# Replacements in a minibinder against a ParB/Sulfiredoxin domain-containing protein

The target was a bacterial ParB/Sulfiredoxin domain-containing protein.

Target sequence: MSKKYIELPVKDWPNFEMSWDLTASAQHFSDDGISQDDFSLAYKEPLLIAWVKMHELDNALYGHSIRKKEEIWSIGCKDKVAKVIAYCVENKQMTPAHIQPHKSLNAITIIGGNHRLAVCRALELEIIPVLIERIYENDLKNIINVDRVEEAI

Starting binder sequence: MIVFRSPEEFERKRREAMAGLRELKREVEEETGNQDLIQQIEDFLVILADPTPDELARALITLRAFLRYNFGL

Co-folded model of the target and the binder:
Amino acid sequence: MSKKYIELPVKDWPNFEMSWDLTASAQHFSDDGISQDDFSLAYKEPLLIAWVKMHELDNALYGHSIRKKEEIWSIGCKDKVAKVIAYCVENKQMTPAHIQPHKSLNAITIIGGNHRLAVCRALELEIIPVLIERIYENDLKNIINVDRVEEAI
Amino acid sequence: MIVFRSPEEFERKRREAMAGLRELKREVEEETGNQDLIQQIEDFLVILADPTPDELARALITLRAFLRYNFGL
């Protein structure tokens, strides 16, 4: 099913638009393997949604979070990239990636969602939503220009 | 809410998590080279380098889920 997208060049992808699930209840899908209950234990309130320019995010990534769009099929699990494509083709809503700014590093790491971000890069999306803890909102704004911040639905 | 009983418990849990993650990262690099897993491990190490008590508590919860899901640990 999704296997047909593995290593498919972007020019050969079906046409689709990324559709985002901005609900609080879906946020736990941004972090590998975490249940809704454990997510609520870890994060006392829903994460904020920050709309950011993809190129500014990429320029601010730290260490192993740094990615280029050409690396889409080599970042980890090709099956996961293909599943993101299939998910989008089926018009399903995708949970935004979860990021964390680090003031001491003046940089950002990707807590979860590397594969959906890889698809965003390949599609050359200009502005995307990301999840961030409220406690880091100002730190993020000090590192990149944030287009807007909103509460989860 | 996770609460650490003492500064000694906080530091022990932090150091144990970091040591385990460094070893796990080495194993992933040698066995598969999976860049997504390497990146996620590094993100935990960045957090654990100098966390607040709340940051460590969150990291321990999310780390346990990450390890179970990706490594069966």
């Amino acid at each position: 099913m999704s296997k047909k997208y593995i290593e498919l060049p972007v020019k050969d992808w079906p046409n689709f638009e990324m559709s985002w699930d901005l609900t609080a209840s879906a946020q736990h899908f941004s972090d590998d393997g975490i249940s809704q209950d454990d997510f609520s234990l870890a994060y006392k309130e829903p994460l904020l949604i920050a709309w950011v320019k993809m190129h500014e995010l990429d320029n601010a990534l730290y260490g192993h979070s740094i990615r280029k769009k050409e690396e889409i099929w080599s970042i980890g699990c090709k099956d996961k990239v293909a599943k993101v494509i299939a998910y989008c083709v089926e018009n399903k809503q995708m949970t935004p990636a979860h990021i964390q700014p680090h003031k001491s590093l003046n940089a950002i790491t990707i807590i979860g969602g590397n594969h959906r971000l890889a698809v965003c890069r390949a599609l050359e999306l200009e502005i995307i939503p990301v999840l961030i803890e409220r406690i880091y909102e100002n730190d993020l704004k000090n590192i990149i220009n944030v287009d807007r911040v909103e509460e989860a639905i | 809410m996770i609460v650490f009983r003492s500064p000694e418990e906080f530091e022990r849990k932090r150091r144990e998590a970091m040591a385990g993650l460094r070893e796990l990262k080495r194993e992933v690099e040698e066995e598969t080279g999976n860049q997504d897993l390497i990146q996620q491990i590094e993100d935990f190490l960045v957090i654990l380098a100098d966390p607040t008590p709340d940051e460590l508590a969150r990291a321990l919860i999310t780390l346990r889920a990450f390890l179970r899901y990706n490594f069966g640990l």

All structures and binding effects were computed, and none was tested experimentally.

## Ile38Tyr + Asp43Leu + Tyr69Ser

The predicted change in binding for this mutant was a decrease from the starting design, the first incumbent. Tyr38 lay against target His64 as isoleucine had, and Leu43 kept contact with target Thr109 while reaching Ile111. Ser69, however, only grazed target Gly33, whereas tyrosine had covered Asp32 and Gly33. Losing that broad aromatic surface may have contributed.

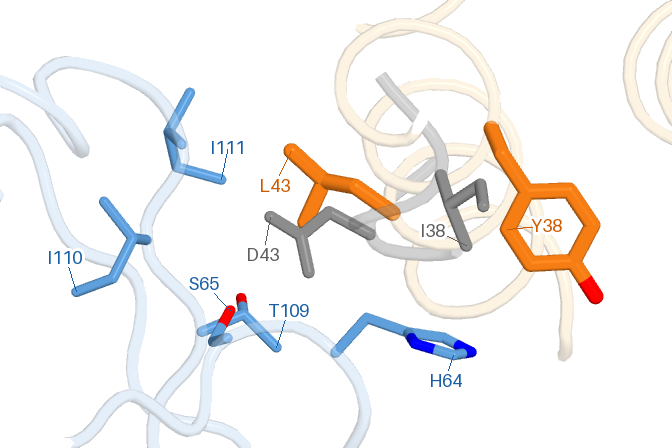
Asp43Leu and Ile38Tyr are shown with target His64, Thr109 and Ile111, with old side chains gray, new ones orange and target residues blue. Dashes in these pictures mark polar contacts in a single prediction; only those that persist from model to model count as bonds in the text.

## Glu42Ser + Tyr69Ile

Introduced into the starting binder, this pair was a predicted setback. Ser42 preserved contact with target His64, but Ile69 rested on target Gly33 without reaching Asp32. As in the preceding mutant, binder Asn70 lost its hydrogen bond to target Asp32, suggesting that the tyrosine helped seat this end of the binder.

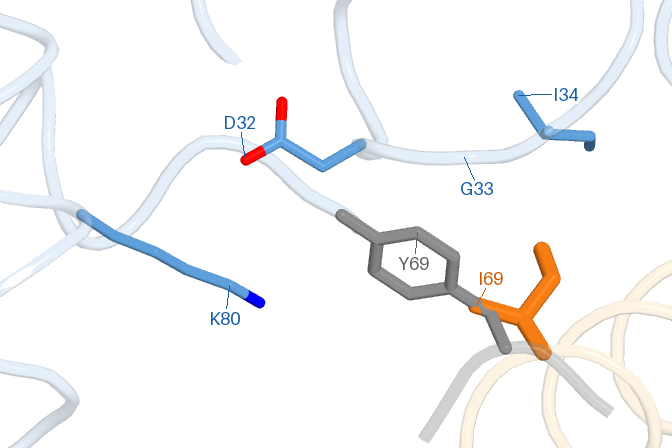
Tyr69Ile is shown with target Asp32, Gly33, Ile34 and Lys80.

## Ile47Thr + Arg58Ile

These replacements were predicted to hurt binding severely. In the incumbent, Ile47 on helix 2 touched target Gln100, while Arg58 on helix 3 lay against target Ala42 and Tyr43 and formed a salt bridge with Glu133. Isoleucine offered neither arginine's reach nor its charge, but the mutant could not be placed reliably on the target, so its contacts were unknown.

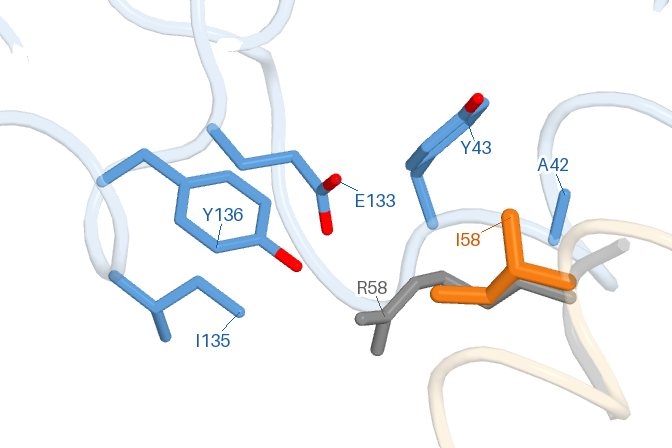
Arg58Ile is shown with target Ala42, Tyr43 and Glu133.

## Pro7Leu + Thr62Arg

The computed change in binding was negligible, and the incumbent stayed. Position 7, on helix 1, made no persistent target contact with either residue. Arg62 retained threonine's contact with target Tyr43, reached Ile111 and formed a salt bridge with Asp31, while binder Arg68 paired with target Asp38. These additions brought no evident benefit.

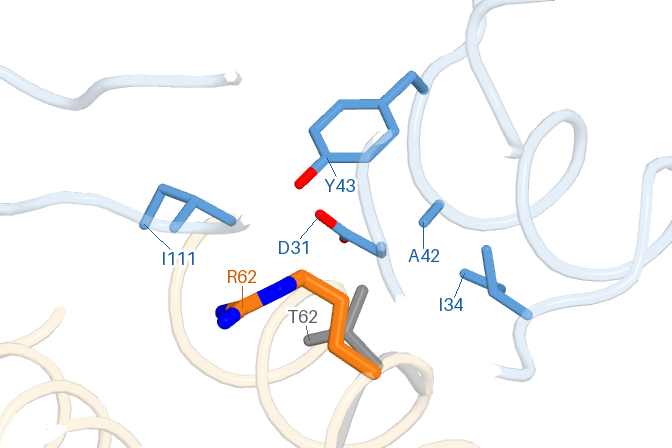
Thr62Arg is shown with target Asp31, Tyr43 and Ile111.

## Asn34His + Ile47Gln

In the starting binder, this pair was unfavorable for predicted binding. His34, in the loop before helix 2, met target Gly76 as asparagine had. Gln47 only brushed target Gln100 and Ile111, so a flexible polar side chain may have fitted less snugly than isoleucine had against Gln100.

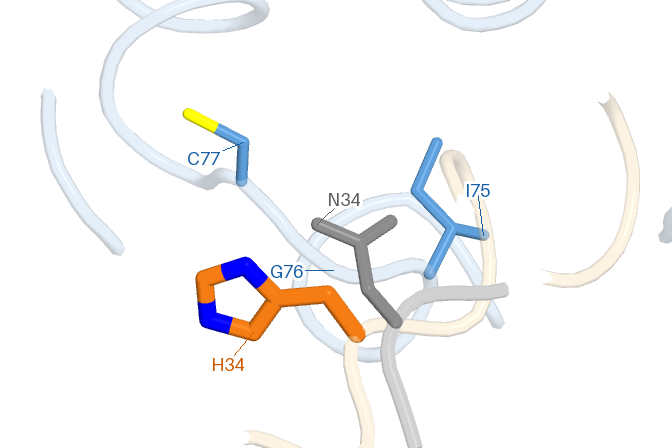
Asn34His is shown with target Ile75, Gly76 and Cys77.

## Met1Gly + Arg58Ala

This mutant was expected to bind far more weakly, and its position on the target was uncertain. The replacements removed the side chain that had touched target Lys44 and the arginine that had paired with target Glu133. Both mutants lacking Arg58 thus lost a dependable binding pose, which implicated it as an anchor, although neither isolated it.

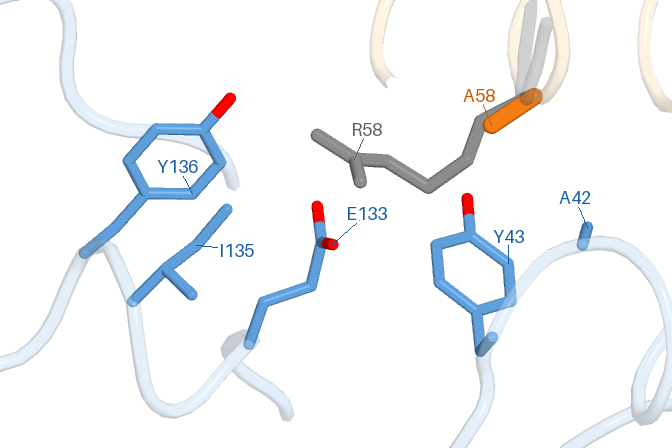
Arg58Ala is shown with target Ala42, Tyr43 and Glu133, with the mutant superimposed on the earlier design's pose.

## Pro7Leu + Asp43Asn + Val46Ala

The predicted change in binding was an increase, and all three replacements entered the new incumbent. Asp43 had simply rested on target Thr109, whereas Asn43 hydrogen-bonded to Thr109 and the Ile110 backbone and touched Ile111. An amide can donate hydrogen bonds that a carboxylate cannot, which plausibly suited this target strand.

Ala46 gave up valine's packing against target Tyr62 and His102, only skimming His102 and Leu105, and Leu7 stayed clear of the target. Elsewhere, binder Asp36 gained a salt bridge with target Arg67, and binder Glu42 reached target Tyr62 and Gly63.

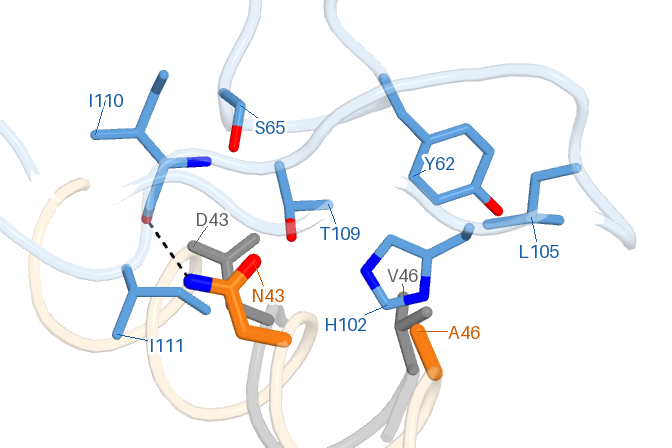
Asp43Asn and Val46Ala are shown with target Tyr62, His102, Leu105, Thr109, Ile110 and Ile111.

## Gln39Asn + Ile61Val + Arg64Lys

Introduced into the new incumbent, this set was a major setback for predicted binding. Gln39 had hydrogen-bonded to target Arg67, Asn114 and the Ile110 backbone. The shorter Asn39 bonded to target Ser65 instead, suggesting that glutamine's length was needed to span the site. Val61 still packed on target Leu41 and Ala42, but Lys64 did not maintain arginine's salt bridge with target Asp38. Binder Asp36 also lost its pairing with target Arg67.

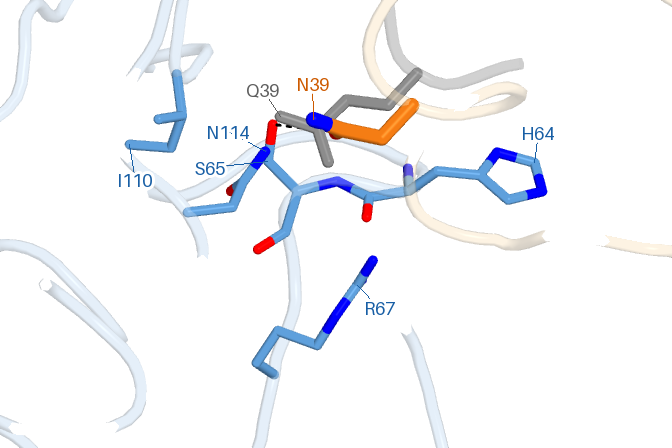
Gln39Asn is shown with target His64, Ser65, Arg67, Ile110 and Asn114.

## Ala46Ile + Thr62Arg

These replacements were predicted to help binding, and both were carried forward. Ile46 packed against target Tyr62, His102 and Leu105, filling a largely hydrophobic patch that alanine had scarcely reached. Arg62 added a hydrogen bond to target Tyr43, and binder Gln39 gained one to target Ser65. The earlier neutral result with Thr62Arg pointed toward Ile46 as the main contributor, but that comparison involved a different background.

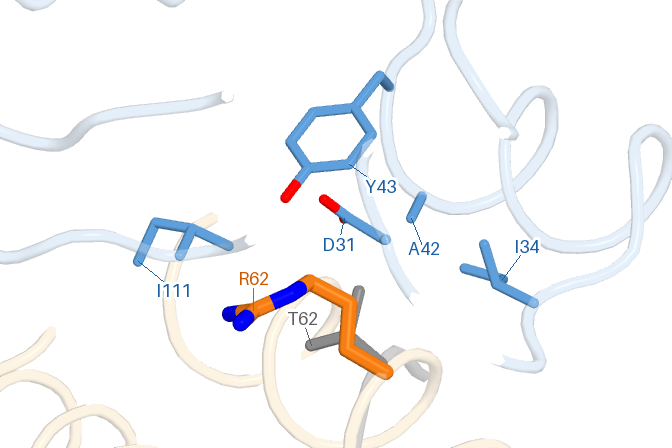
Thr62Arg is shown with target Asp31, Tyr43 and Ile111.

## Glu42Asp + Asn43Asp + Arg68Gln

The computed change in binding was a large decrease. Asp42 still hydrogen-bonded to target His64 but, being shorter, lost glutamate's contacts with Tyr62, Gly63 and the His64 backbone. Asp43 forfeited the hydrogen bonds to target Thr109 and Ile110, and neutral Gln68 lost the salt bridge with target Asp38. A new bridge between binder Arg62 and target Asp31 evidently did not compensate.

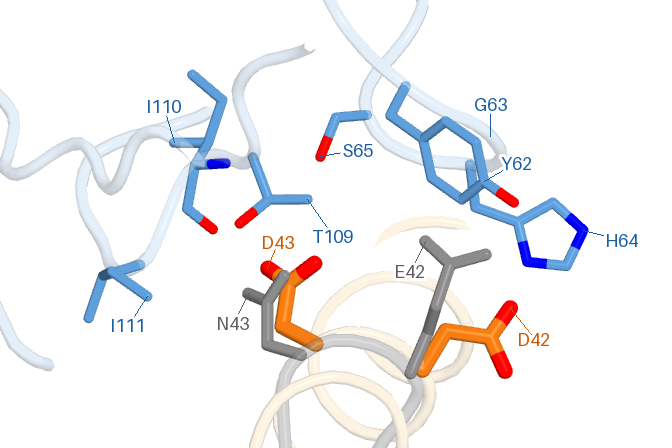
Glu42Asp and Asn43Asp are shown with target Tyr62, Gly63, His64, Thr109, Ile110 and Ile111.

## Glu42Val + Glu55Gln + Arg64Lys

Placed in the incumbent, this combination was a setback for modeled binding. Nonpolar Val42 touched target His64 but could not reproduce glutamate's hydrogen bonds, and neighboring binder Asn43 lost its bond to target Thr109. Gln55 preserved the hydrogen bond to target Tyr136, which therefore did not appear to require a charge. Lys64 again failed to engage target Asp38.

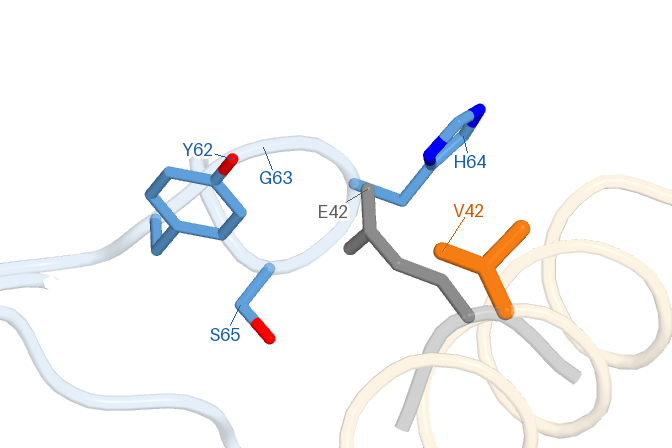
Glu42Val is shown with target Tyr62, Gly63 and His64.

## Ile47Leu + Ile61Val

This conservative pair was predicted to hurt binding. Leu47 made only marginal contact with target Gln100, and the smaller Val61 kept target Leu41 and Ala42 but lost Asp38. With hydrophobic character preserved at both sites, side-chain shape and size were the likely explanation.

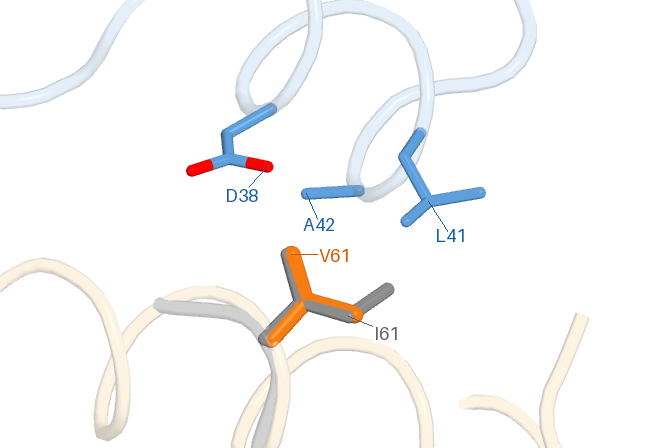
Ile61Val is shown with target Asp38, Leu41 and Ala42.

## Glu42Asp + Ile46Arg + Tyr69Gln

The predicted change in binding was a steep decline. Asp42 again engaged only target His64. Arg46 lost target Tyr62 and brought a charge beside His102 and Leu105, probably a poor match for that patch. Gln69 kept tyrosine's contacts with target Asp32 and Gly33. Meanwhile, binder Asp36 lost its salt bridge with target Arg67 and sat near the like-charged Asp32.

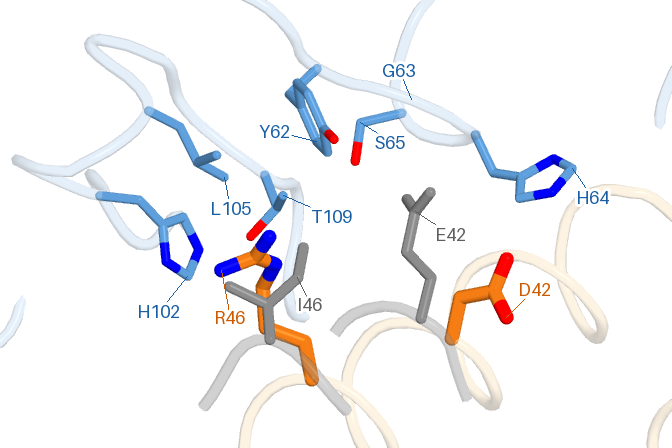
Ile46Arg and Glu42Asp are shown with target Tyr62, Gly63, His64, His102 and Leu105.

## Gly20Gln + Asp54Glu

Introduced into the incumbent, this pair was neutral for predicted binding and was not retained. Neither position 20 on helix 1 nor position 54 on helix 3 contacted the target consistently, before or after replacement.

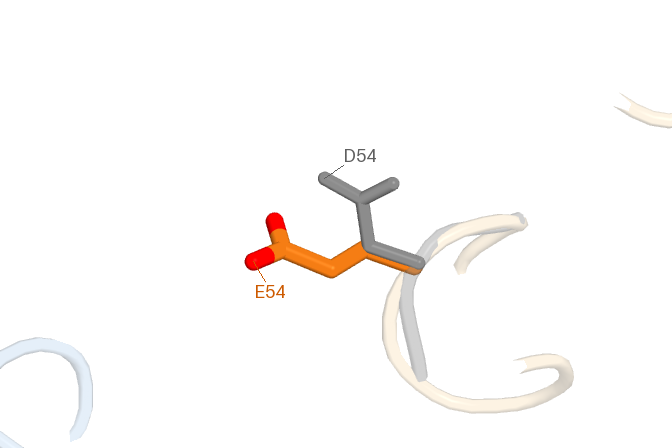
Asp54Glu is shown, with no target residue near enough to be drawn.

## Phe4Leu + Leu60Tyr

These replacements were expected to leave binding essentially unchanged, and the incumbent stayed. Neither site had a lasting target contact with the old or new residue. Binder Gln39 lost its hydrogen bond to target Ser65, and binder Arg64 its salt bridge with target Asp38, suggesting that neither interaction was essential.

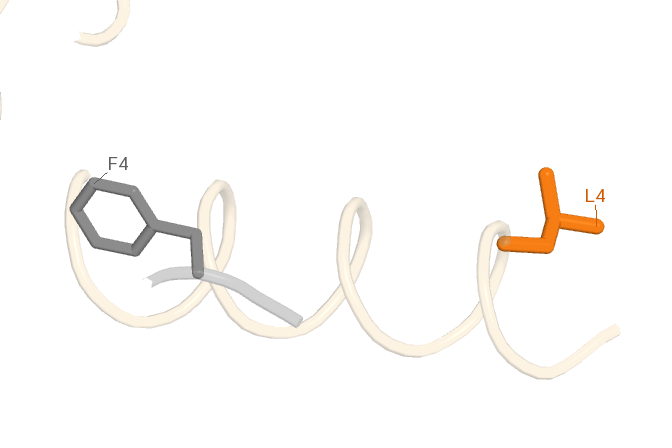
Phe4Leu is shown with the old binder superimposed on the new pose and no target residue near enough to be drawn.

## Asn43Asp + Ile46Leu + Arg68Lys

The computed change in binding was a large decrease. Leu46 retained all of isoleucine's partners, but Asp43 lost the hydrogen bonds to target Thr109 and Ile110, and Lys68 did not hold target Asp38. Binder Asp36 also lost its bonds to target Arg67 and Asn114. Both reversions to Asp43 fared poorly, but each also removed Arg68, so the two effects could not be separated.

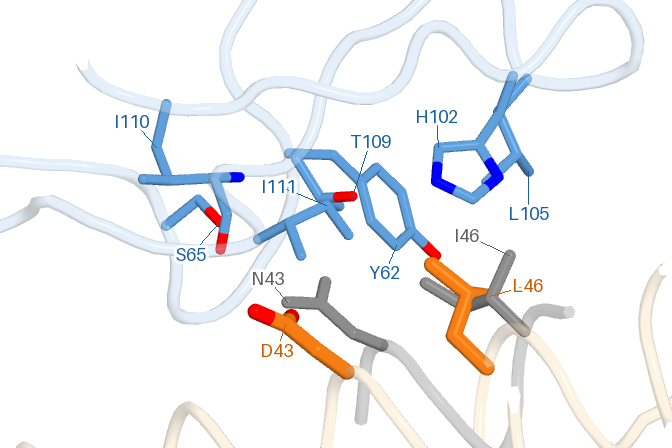
Ile46Leu and Asn43Asp are shown with target Tyr62, His102, Leu105, Thr109, Ile110 and Ile111.

## Pro7Leu + Asp43Asn + Val46Ile + Thr62Arg

The best design carried these four replacements relative to the start. It was predicted to bind far better than the starting binder, and its interface was modeled with confidence.

Final binder sequence: MIVFRSLEEFERKRREAMAGLRELKREVEEETGNQDLIQQIENFLIILADPTPDELARALIRLRAFLRYNFGL

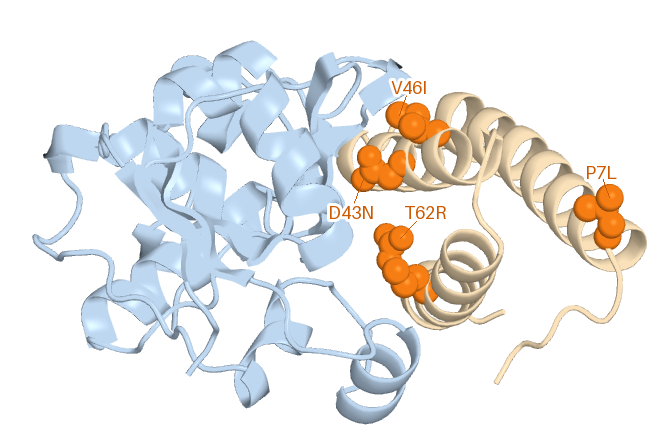
The final complex is shown with the target pale blue, the binder pale orange and side chains differing from the start as orange spheres.

## Side chains favored by the target

Because replacements were always combined, preferences at single positions remained inferences. On binder helix 2, the predictions favored a polar network: Asp36 paired with target Arg67, Gln39 reaching target Arg67, Ile110 and Asn114, Glu42 bonded to target His64, and a neutral amide at position 43 facing target Thr109 and Ile110. Beside it, they favored isoleucine at position 46 against target Tyr62, His102 and Leu105, and at position 47 against target Gln100.

On helix 3, they favored Arg58 at target Glu133, Ile61 against target Asp38, Leu41 and Ala42, and Tyr69 over target Asp32 and Gly33. Arginine reached target Asp38 from positions 64 and 68 where lysine did not, although the bridge from 64 appeared dispensable, and the benefit of Arg62 at target Tyr43 was uncertain.

The predictions argued against removing Arg58, shortening Gln39 or Glu42, and placing an acid at position 43 or arginine at 46. They offered no evident gain from replacements away from the interface.